# Designing a minibinder for a Kocuria Ltp-like domain

The starting design was an 84-residue helical minibinder set against a putative host cell surface-exposed lipoprotein Ltp-like HTH region domain-containing protein from Kocuria. All structures and outcomes here were computed, and none was measured.

Target sequence: MVANGANSNHDSNSGGNSQSSSSDGSGKSDDTPADYKAALKKGQSYAQTMNMSKQGIYNQLTSSVEQFTPEAAQYAIDHIDANWNENALKKAKDYQSQQNMSPEAVRTQLTSEIEGFTPEEADYAIQHLNG

Starting binder sequence: MEARRRALALDFYAAMQSVRLYYFSRLTDGDFTEADVEEGLRAMKRVYRRYRRLFRRIDPEYDPSKIYRSAKNQFRNYVRKLRQ

A model of the two together, with the target as the first chain:
């Protein structure tokens, strides 16, 4: 049992808001909760490898498969480093090549609740779809 | 009319993406083996067989295999990137 739990209770580490502004050391500049970091790591991978939109990643992270909290998922999509326009373009190429969809059908699908791209991202994709 | 076929193809594409997301989530949680990769490939094949039956009912001339093959290729490329 960790009696040092009181001392290593990590009371100095509780909080996870701007407490790090006044303390450091075991606060580590990184008082982000572990589940927030896990959500970000997974979301980053989804953005890079699955060409998903912000909304699509949020939906996946909060789904019954991943079960992250809305707060953790929101943190993830706020911190993902990705080119969302390029993700939309890559998805558009999938729909066009795999399903022979017209540009307007692709635009509609990209902005659907299933894909969740913004109208601006869909416009970028259609403009760069080679035509 | 082909609106029903298009809706089913979109559903199938989404289902294949969901299977890939599920197995990717598991593969990134820790070390994985060829058996884990094969399990993901088998799951995609089961989904494909189910949708192929549905397509046969509403448009037997439509071949959904391009969606399936592309999803498999994306999953394999993905596993390859994880191993780098």
């Amino acid at each position: 049992m960790v009696a040092n739990g009181a001392n290593s209770n990590h009371d100095s580490n509780s909080g996870g808001n701007s407490q790090s502004s006044s303390s450091d050391g075991s606060g580590k500049s990184d008082d982000t909760p572990a589940d927030y970091k896990a959500a970000l790591k997974k979301g980053q991978s989804y953005a890079q490898t699955m060409n998903m939109s912000k909304q699509g990643i949020y939906n996946q992270l909060t789904s019954s498969v991943e079960q992250f909290t809305p707060e953790a998922a929101q943190y993830a999509i706020d911190h993902i480093d990705a080119n969302w326009n390029e993700n939309a373009l890559k998805k558009a190429k999938d729909y066009q090549s795999q399903q022979n969809m017209s540009p307007e059908a692709v635009r509609t699908q990209l902005t659907s609740e299933i894909e969740g791209f913004t109208p601006e991202e869909a416009d970028y994709a259609i403009q760069h779809l080679n035509g | 009319m082909e609106a029903r076929r298009r809706a089913l193809a979109l559903d199938f594409y989404a289902a294949m993406q969901s299977v890939r997301l599920y197995y990717f989530s598991r593969l990134t949680d820790g070390d994985f083996t060829e058996a884990d990769v094969e399990e993901g490939l088998r799951a995609m094949k089961r989904v494909y067989r189910r949708y192929r039956r549905l397509f046969r009912r509403i448009d037997p001339e439509y071949d959904p295999s391009k969606i399936y093959r592309s999803a498999k290729n994306q999953f394999r490329n993905y596993v390859r990137k994880l191993r780098q």

Helix 1 of the binder supplied most of the contacts. Leu10 lay against target Tyr95, Met101 and Gln109, and Tyr13 against target Asp94 and Tyr95. Further along, Leu21 nestled among target Tyr46, Met50, Met52 and Gln60, while Ser25 and Asp29 made polar contacts with target Lys42. Helix 3 ran past target Thr49 and residues 97 to 99.

Each variant was made from the best design so far, called the template, and compared with it.

## 1. D29A and I67V

The D29A/I67V variant's predicted affinity sank below the template's. Alanine at position 29 gave up the salt bridge to target Lys42, while the shorter Val67 still rested on target Gln99. The lost charge pair was a plausible cause, but neither swap was tested alone. Both were discarded.

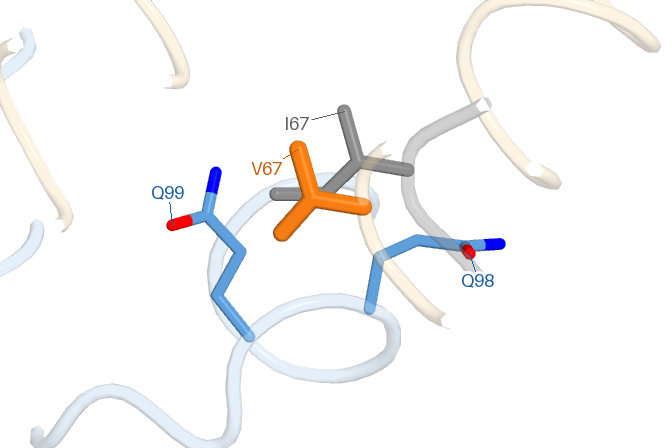
I67V beside target Gln98 and Gln99, with the old side chain gray, the new one orange and target residues blue. Dashes in these pictures mark polar contacts in a single prediction; only those that persist from model to model count as bonds in the text.

## 2. L21F

The takeaway for L21F was that predicted binding deteriorated sharply. Leucine had fitted among target Tyr46, Met50, Met52 and Gln60, whereas the phenylalanine variant could not be placed reliably on the target. A rigid ring may have been too bulky for this site, though the uncertain structure could not confirm that. Leu21 stayed.

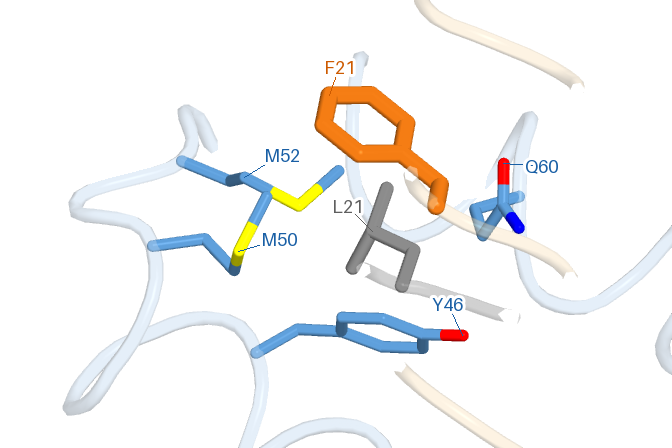
L21F with target Tyr46, Met50, Met52 and Gln60.

## 3. Y22F

The bottom line on Y22F was that modelled binding was essentially unaffected. Tyrosine had leaned on target Val65, and phenylalanine only grazed it. Binder Thr28 meanwhile gained a hydrogen bond to target Lys42. The tyrosine hydroxyl appeared dispensable, but removing it brought no advantage, so the template kept Tyr22.

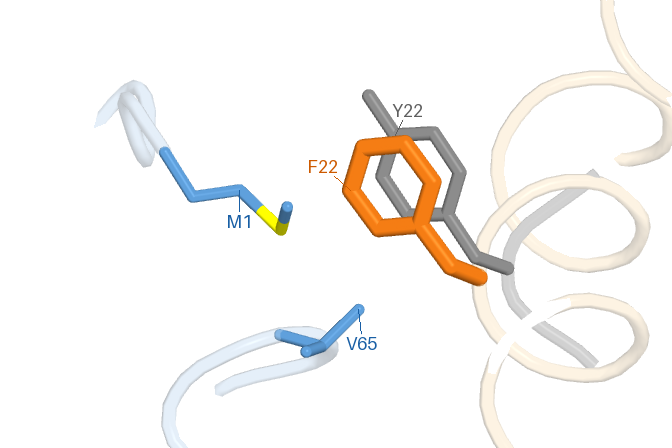
Y22F near target Met1 and Val65.

## 4. R6L and Y78H

Two swaps were made together, R6L and Y78H, and the computed outcome for binding was no real change. Leu6 settled against target Met101, which arginine had only brushed, and His78 preserved the tyrosine's contact with target Thr49. Binder Ile67 lost its contact with target Gln99. Small gains and losses may have cancelled, and neither swap was adopted.

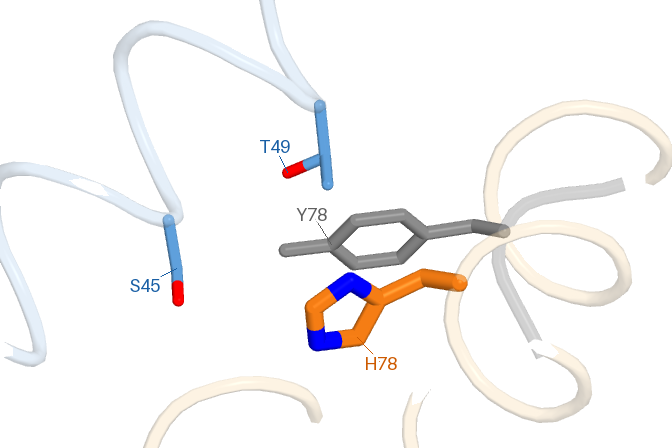
Y78H beside target Ser45 and Thr49.

## 5. Q74L

The Q74L variant's expected affinity fell below the template's. Gln74, on helix 3, had just reached target Asp94, while leucine found no lasting partner. Binder Tyr13 also stopped packing against Asp94. A polar amide probably suited the neighborhood of that carboxylate better than a hydrocarbon did, and Gln74 was retained.

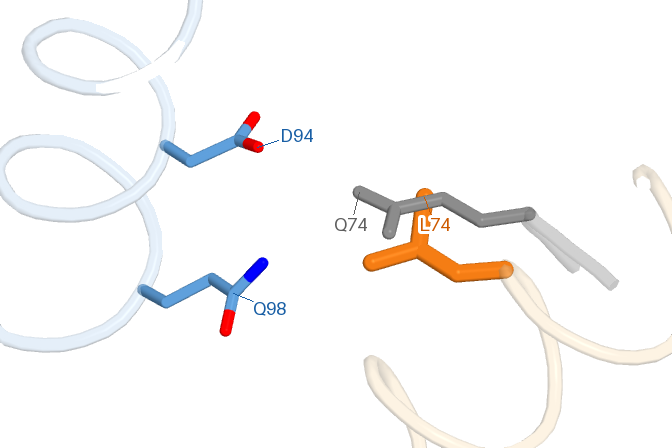
Q74L near target Asp94 and Gln98.

## 6. R6Q and Y13T

For R6Q with Y13T, the takeaway was that predicted binding improved. Gln6 formed a hydrogen bond to target Gln99, where arginine had merely skimmed Met101 and Ala105. Thr13 surrendered the tyrosine's contacts with target Asp94, but stayed against Tyr95 and also hydrogen-bonded to Gln99.

Elsewhere, binder Ala14 met target Ile114, and binder Tyr78 replaced Arg20 as a partner of target Met50. An amide can both donate and accept hydrogen bonds, so Gln99 was a reasonable partner for two neutral polar residues. The credit could not be divided between the swaps, and both entered the new template.

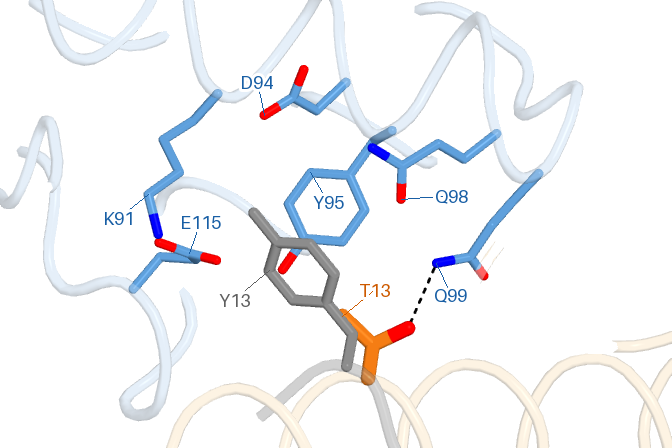
Y13T with target Lys91, Asp94, Tyr95, Gln98, Gln99 and Glu115.

## 7. Q6I

The bottom line on Q6I was much poorer predicted binding. Isoleucine could not replace the hydrogen bond to target Gln99 and made no consistent contact of its own. Nonpolar character alone was an incomplete explanation, since leucine had been tolerated in variant 4, where it reached target Met101. Isoleucine's shape, or the greater value of the hydrogen bond once Thr13 was present, may have made the difference. Gln6 remained.

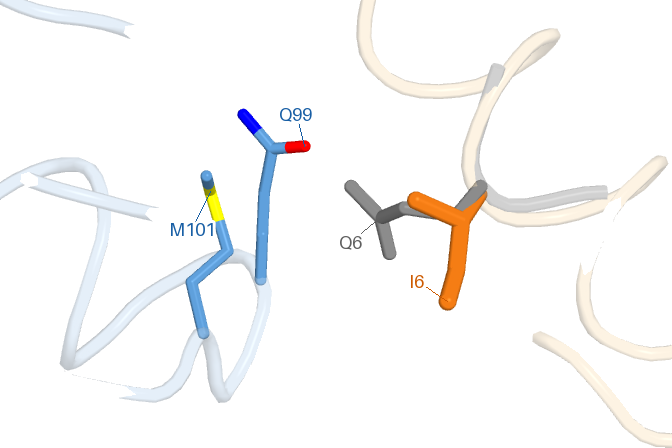
Q6I near target Gln99 and Met101.

## 8. S25W

With S25W, the modelled outcome for binding was a steep decline. Serine had hydrogen-bonded to target Lys42 and Glu66. Tryptophan instead lay against target Val65 and Glu66, and the binder moved, breaking its Asp29 salt bridge and the contacts made by its Ala14 and Tyr22. The large indole ring apparently could not fit where a small hydroxyl had served two charged partners. The swap was rejected.

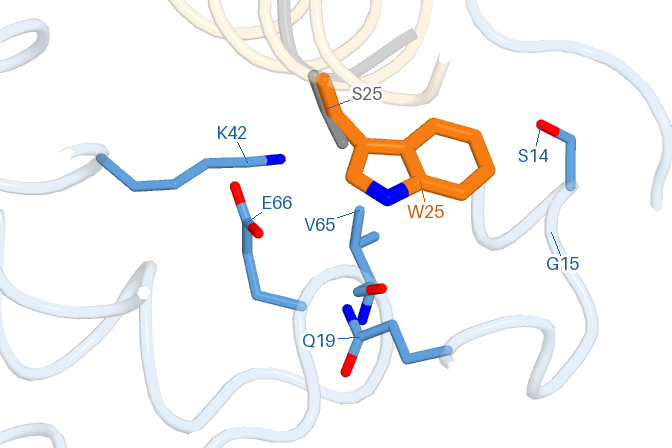
S25W, with the old binder laid onto the new pose, near target residues including Lys42, Val65 and Glu66.

## 9. L10I

The L10I variant's computed affinity dropped far below the template's. Leucine had touched target Tyr95, Met101 and Gln109, but isoleucine kept only Gln109, and a new contact between binder Ala9 and target Gln99 did not compensate. The two side chains are isomers, which pointed to shape: isoleucine branches nearer the backbone and probably could not fill the same space. Leu10 stayed.

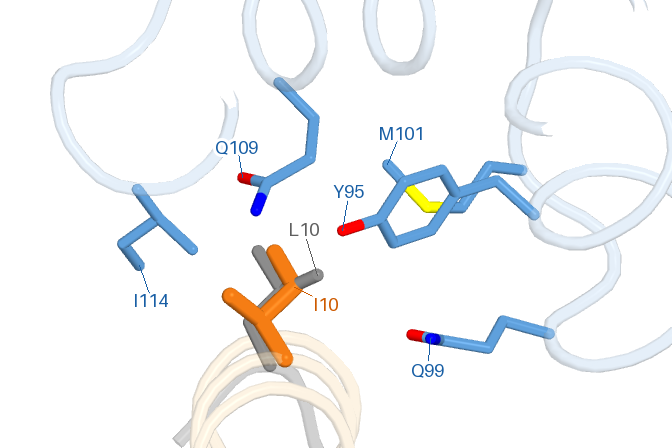
L10I among target Tyr95, Gln99, Met101, Gln109 and Ile114.

## 10. T28M

The takeaway for T28M was that binding was predicted to improve. Threonine had touched target Lys42 and hydrogen-bonded to it. Methionine lost that bond, but lay against both Lys42 and Tyr46. Its long, flexible side chain probably covered the lysine's hydrocarbon stem and the aromatic ring, which seemed to be worth more than an exposed hydrogen bond. This variant became the template.

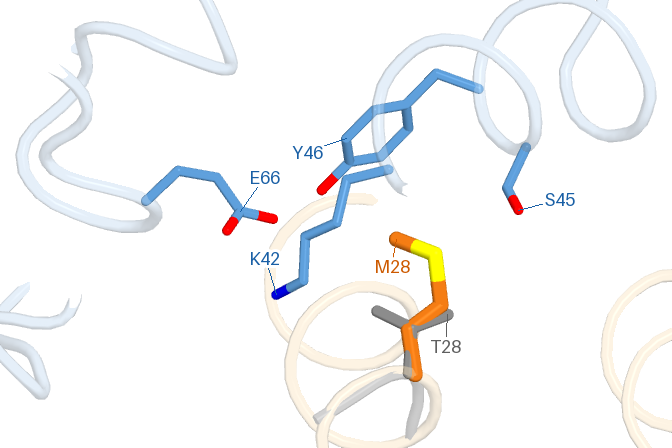
T28M, with the old binder laid onto the new pose, beside target Lys42, Ser45, Tyr46 and Glu66.

## 11. A15L and D29I

The bottom line on A15L with D29I was far weaker expected binding. Position 15 had no regular target partner before or after. Ile29 escaped the aspartate's proximity to the like-charged target Glu66, but forfeited the salt bridge to Lys42. Binder Ser25 also lost its side-chain hydrogen bonds to both residues, and binder Phe24 left target Ser45.

As in variant 1, removing Asp29 accompanied a loss, suggesting that it supported this polar network. An effect of Leu15 on the binder's own fold could not be excluded. Neither swap was kept.

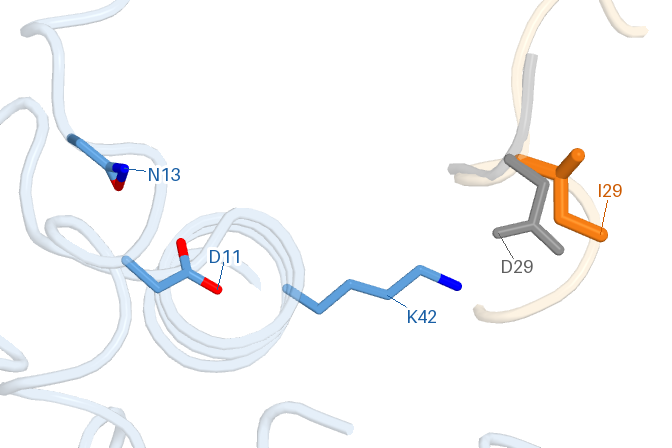
D29I near target Asp11, Asn13 and Lys42.

## 12. L10P

The binder was given the L10P swap, and the predicted result was a large decline in binding. Proline lost all three of leucine's partners and only skimmed target Ile114. The binder shifted, and its Gln6 and Thr13 both let go of target Gln99. Proline lacks the backbone NH needed for helical hydrogen bonding, so distortion of helix 1 may have compounded the lost packing. The template was unchanged.

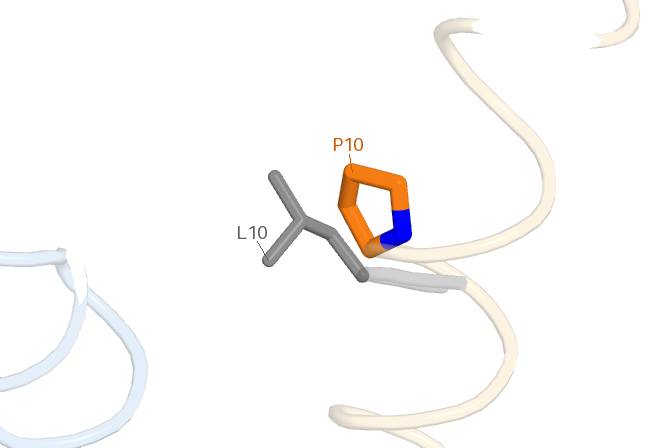
L10P, with the old binder laid onto the new pose and no target residue close enough to be drawn.

## 13. L21H

The L21H variant's modelled affinity sank well below the template's, by a large margin. Histidine still touched target Met50, Met52 and Gln60, and even hydrogen-bonded to Gln60, but it lost Tyr46. Binder Gln17 gained a hydrogen bond to target Glu115. These additions probably could not pay for placing a polar ring in a largely nonpolar site. Together with L21F, the result suggested a preference for an aliphatic shape, and Leu21 was retained.

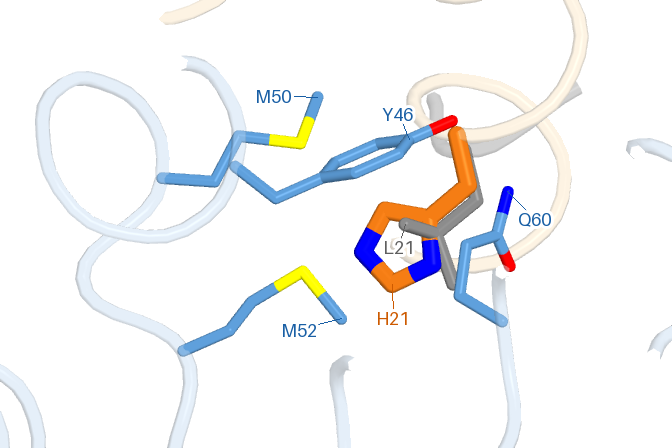
L21H among target Tyr46, Met50, Met52 and Gln60.

## 14. L10V

The takeaway for L10V was that computed binding deteriorated. Valine lost target Tyr95, Met101 and Gln109 and made only slight contact with Ile114. The hydrogen bonds from binder Gln6 and Thr13 to target Gln99 disappeared too. Leucine's reach seemed to hold this end of the helix in position, although the contacts did not explain why valine cost less than isoleucine. The swap was discarded.

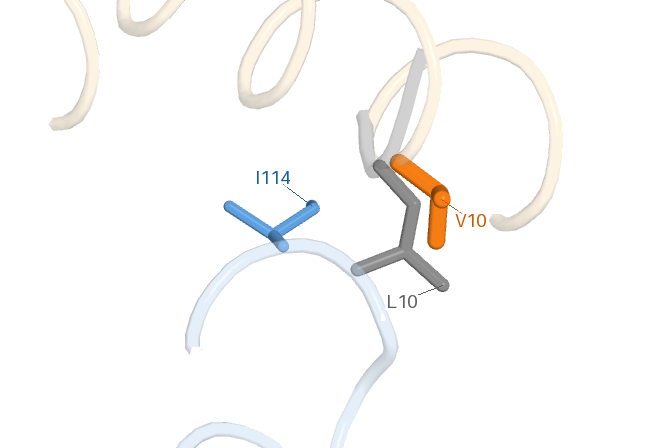
L10V, with the old binder laid onto the new pose, near target Ile114.

## 15. M28K

The bottom line on M28K was far poorer predicted binding. Methionine had rested on target Lys42 and Tyr46, but the lysine variant gave no trustworthy binding arrangement. Both neutral residues tried here had been accommodated, so repulsion from Lys42 was a reasonable, if unconfirmed, explanation. Met28 remained.

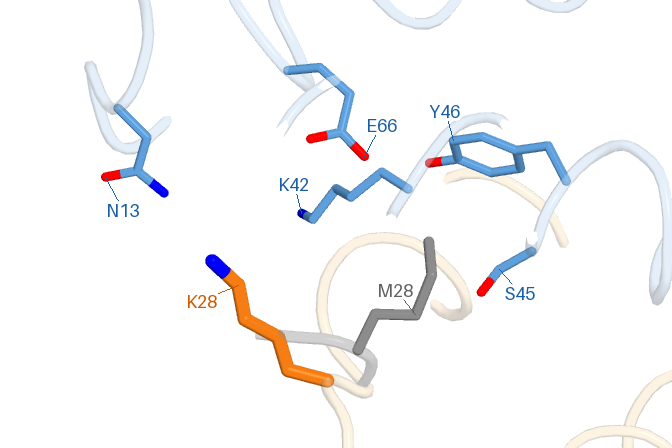
M28K, with the variant laid onto the earlier design's pose, near target residues including Lys42, Tyr46 and Glu66.

## 16. Q17E

Binder Gln17 was changed by the swap Q17E, and the expected outcome for binding was little or no change. In this template, glutamine had only light contact with target Met50, Met52 and Lys91. Glutamate formed a salt bridge with Lys91, while binder Thr13 slipped off target Tyr95. That loss, or the cost of stripping water from the charges, may have offset the new pairing. Gln17 was kept.

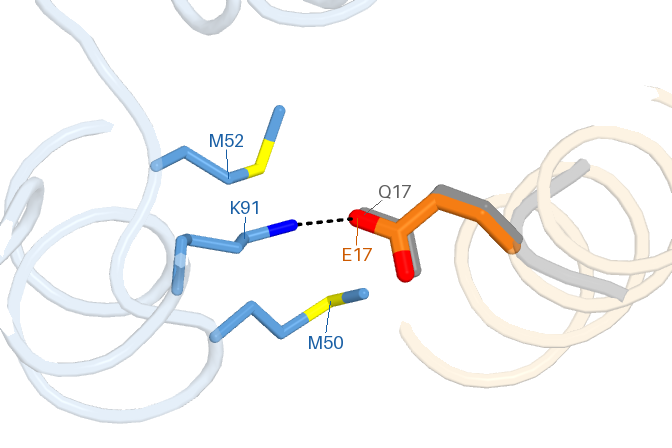
Q17E with target Met50, Met52 and Lys91.

## What the target wants from a binder

The best design was variant 10, carrying R6Q, Y13T and T28M. It was predicted to bind far better than the starting design, with a confidently modelled interface.

Final binder sequence: MEARRQALALDFTAAMQSVRLYYFSRLMDGDFTEADVEEGLRAMKRVYRRYRRLFRRIDPEYDPSKIYRSAKNQFRNYVRKLRQ

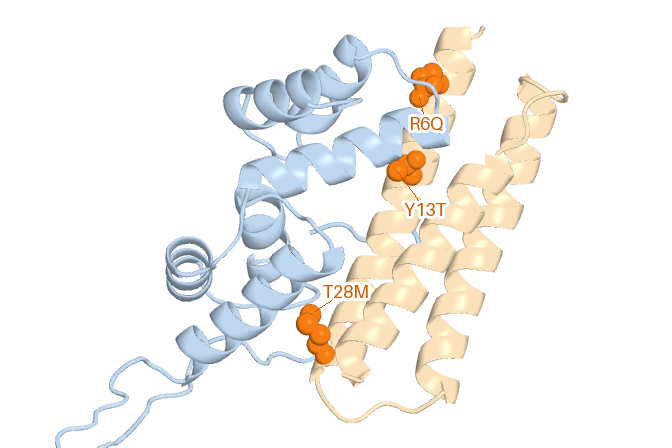
The final complex, with the target pale blue, the binder pale orange and the side chains that differ from the start shown as orange spheres.

The predictions favored two leucine anchors on helix 1: Leu10 against target Tyr95, Met101 and Gln109, and Leu21 among target Tyr46, Met50, Met52 and Gln60. They also favored the neutral polar pair Gln6 and Thr13 facing target Gln99. Around target Lys42, the preferred combination was a small hydroxyl at binder position 25, a flexible nonpolar methionine at 28 and, less certainly, an acid at 29. On helix 3, polar Gln74 suited target Asp94. Binder positions 17 and 22 tolerated conservative swaps without predicted gain.

The choices to avoid, by the same predictions, were isoleucine, valine or proline at binder position 10, rings at 21, isoleucine at 6, bulk at 25, a positive charge at 28 and leucine at 74.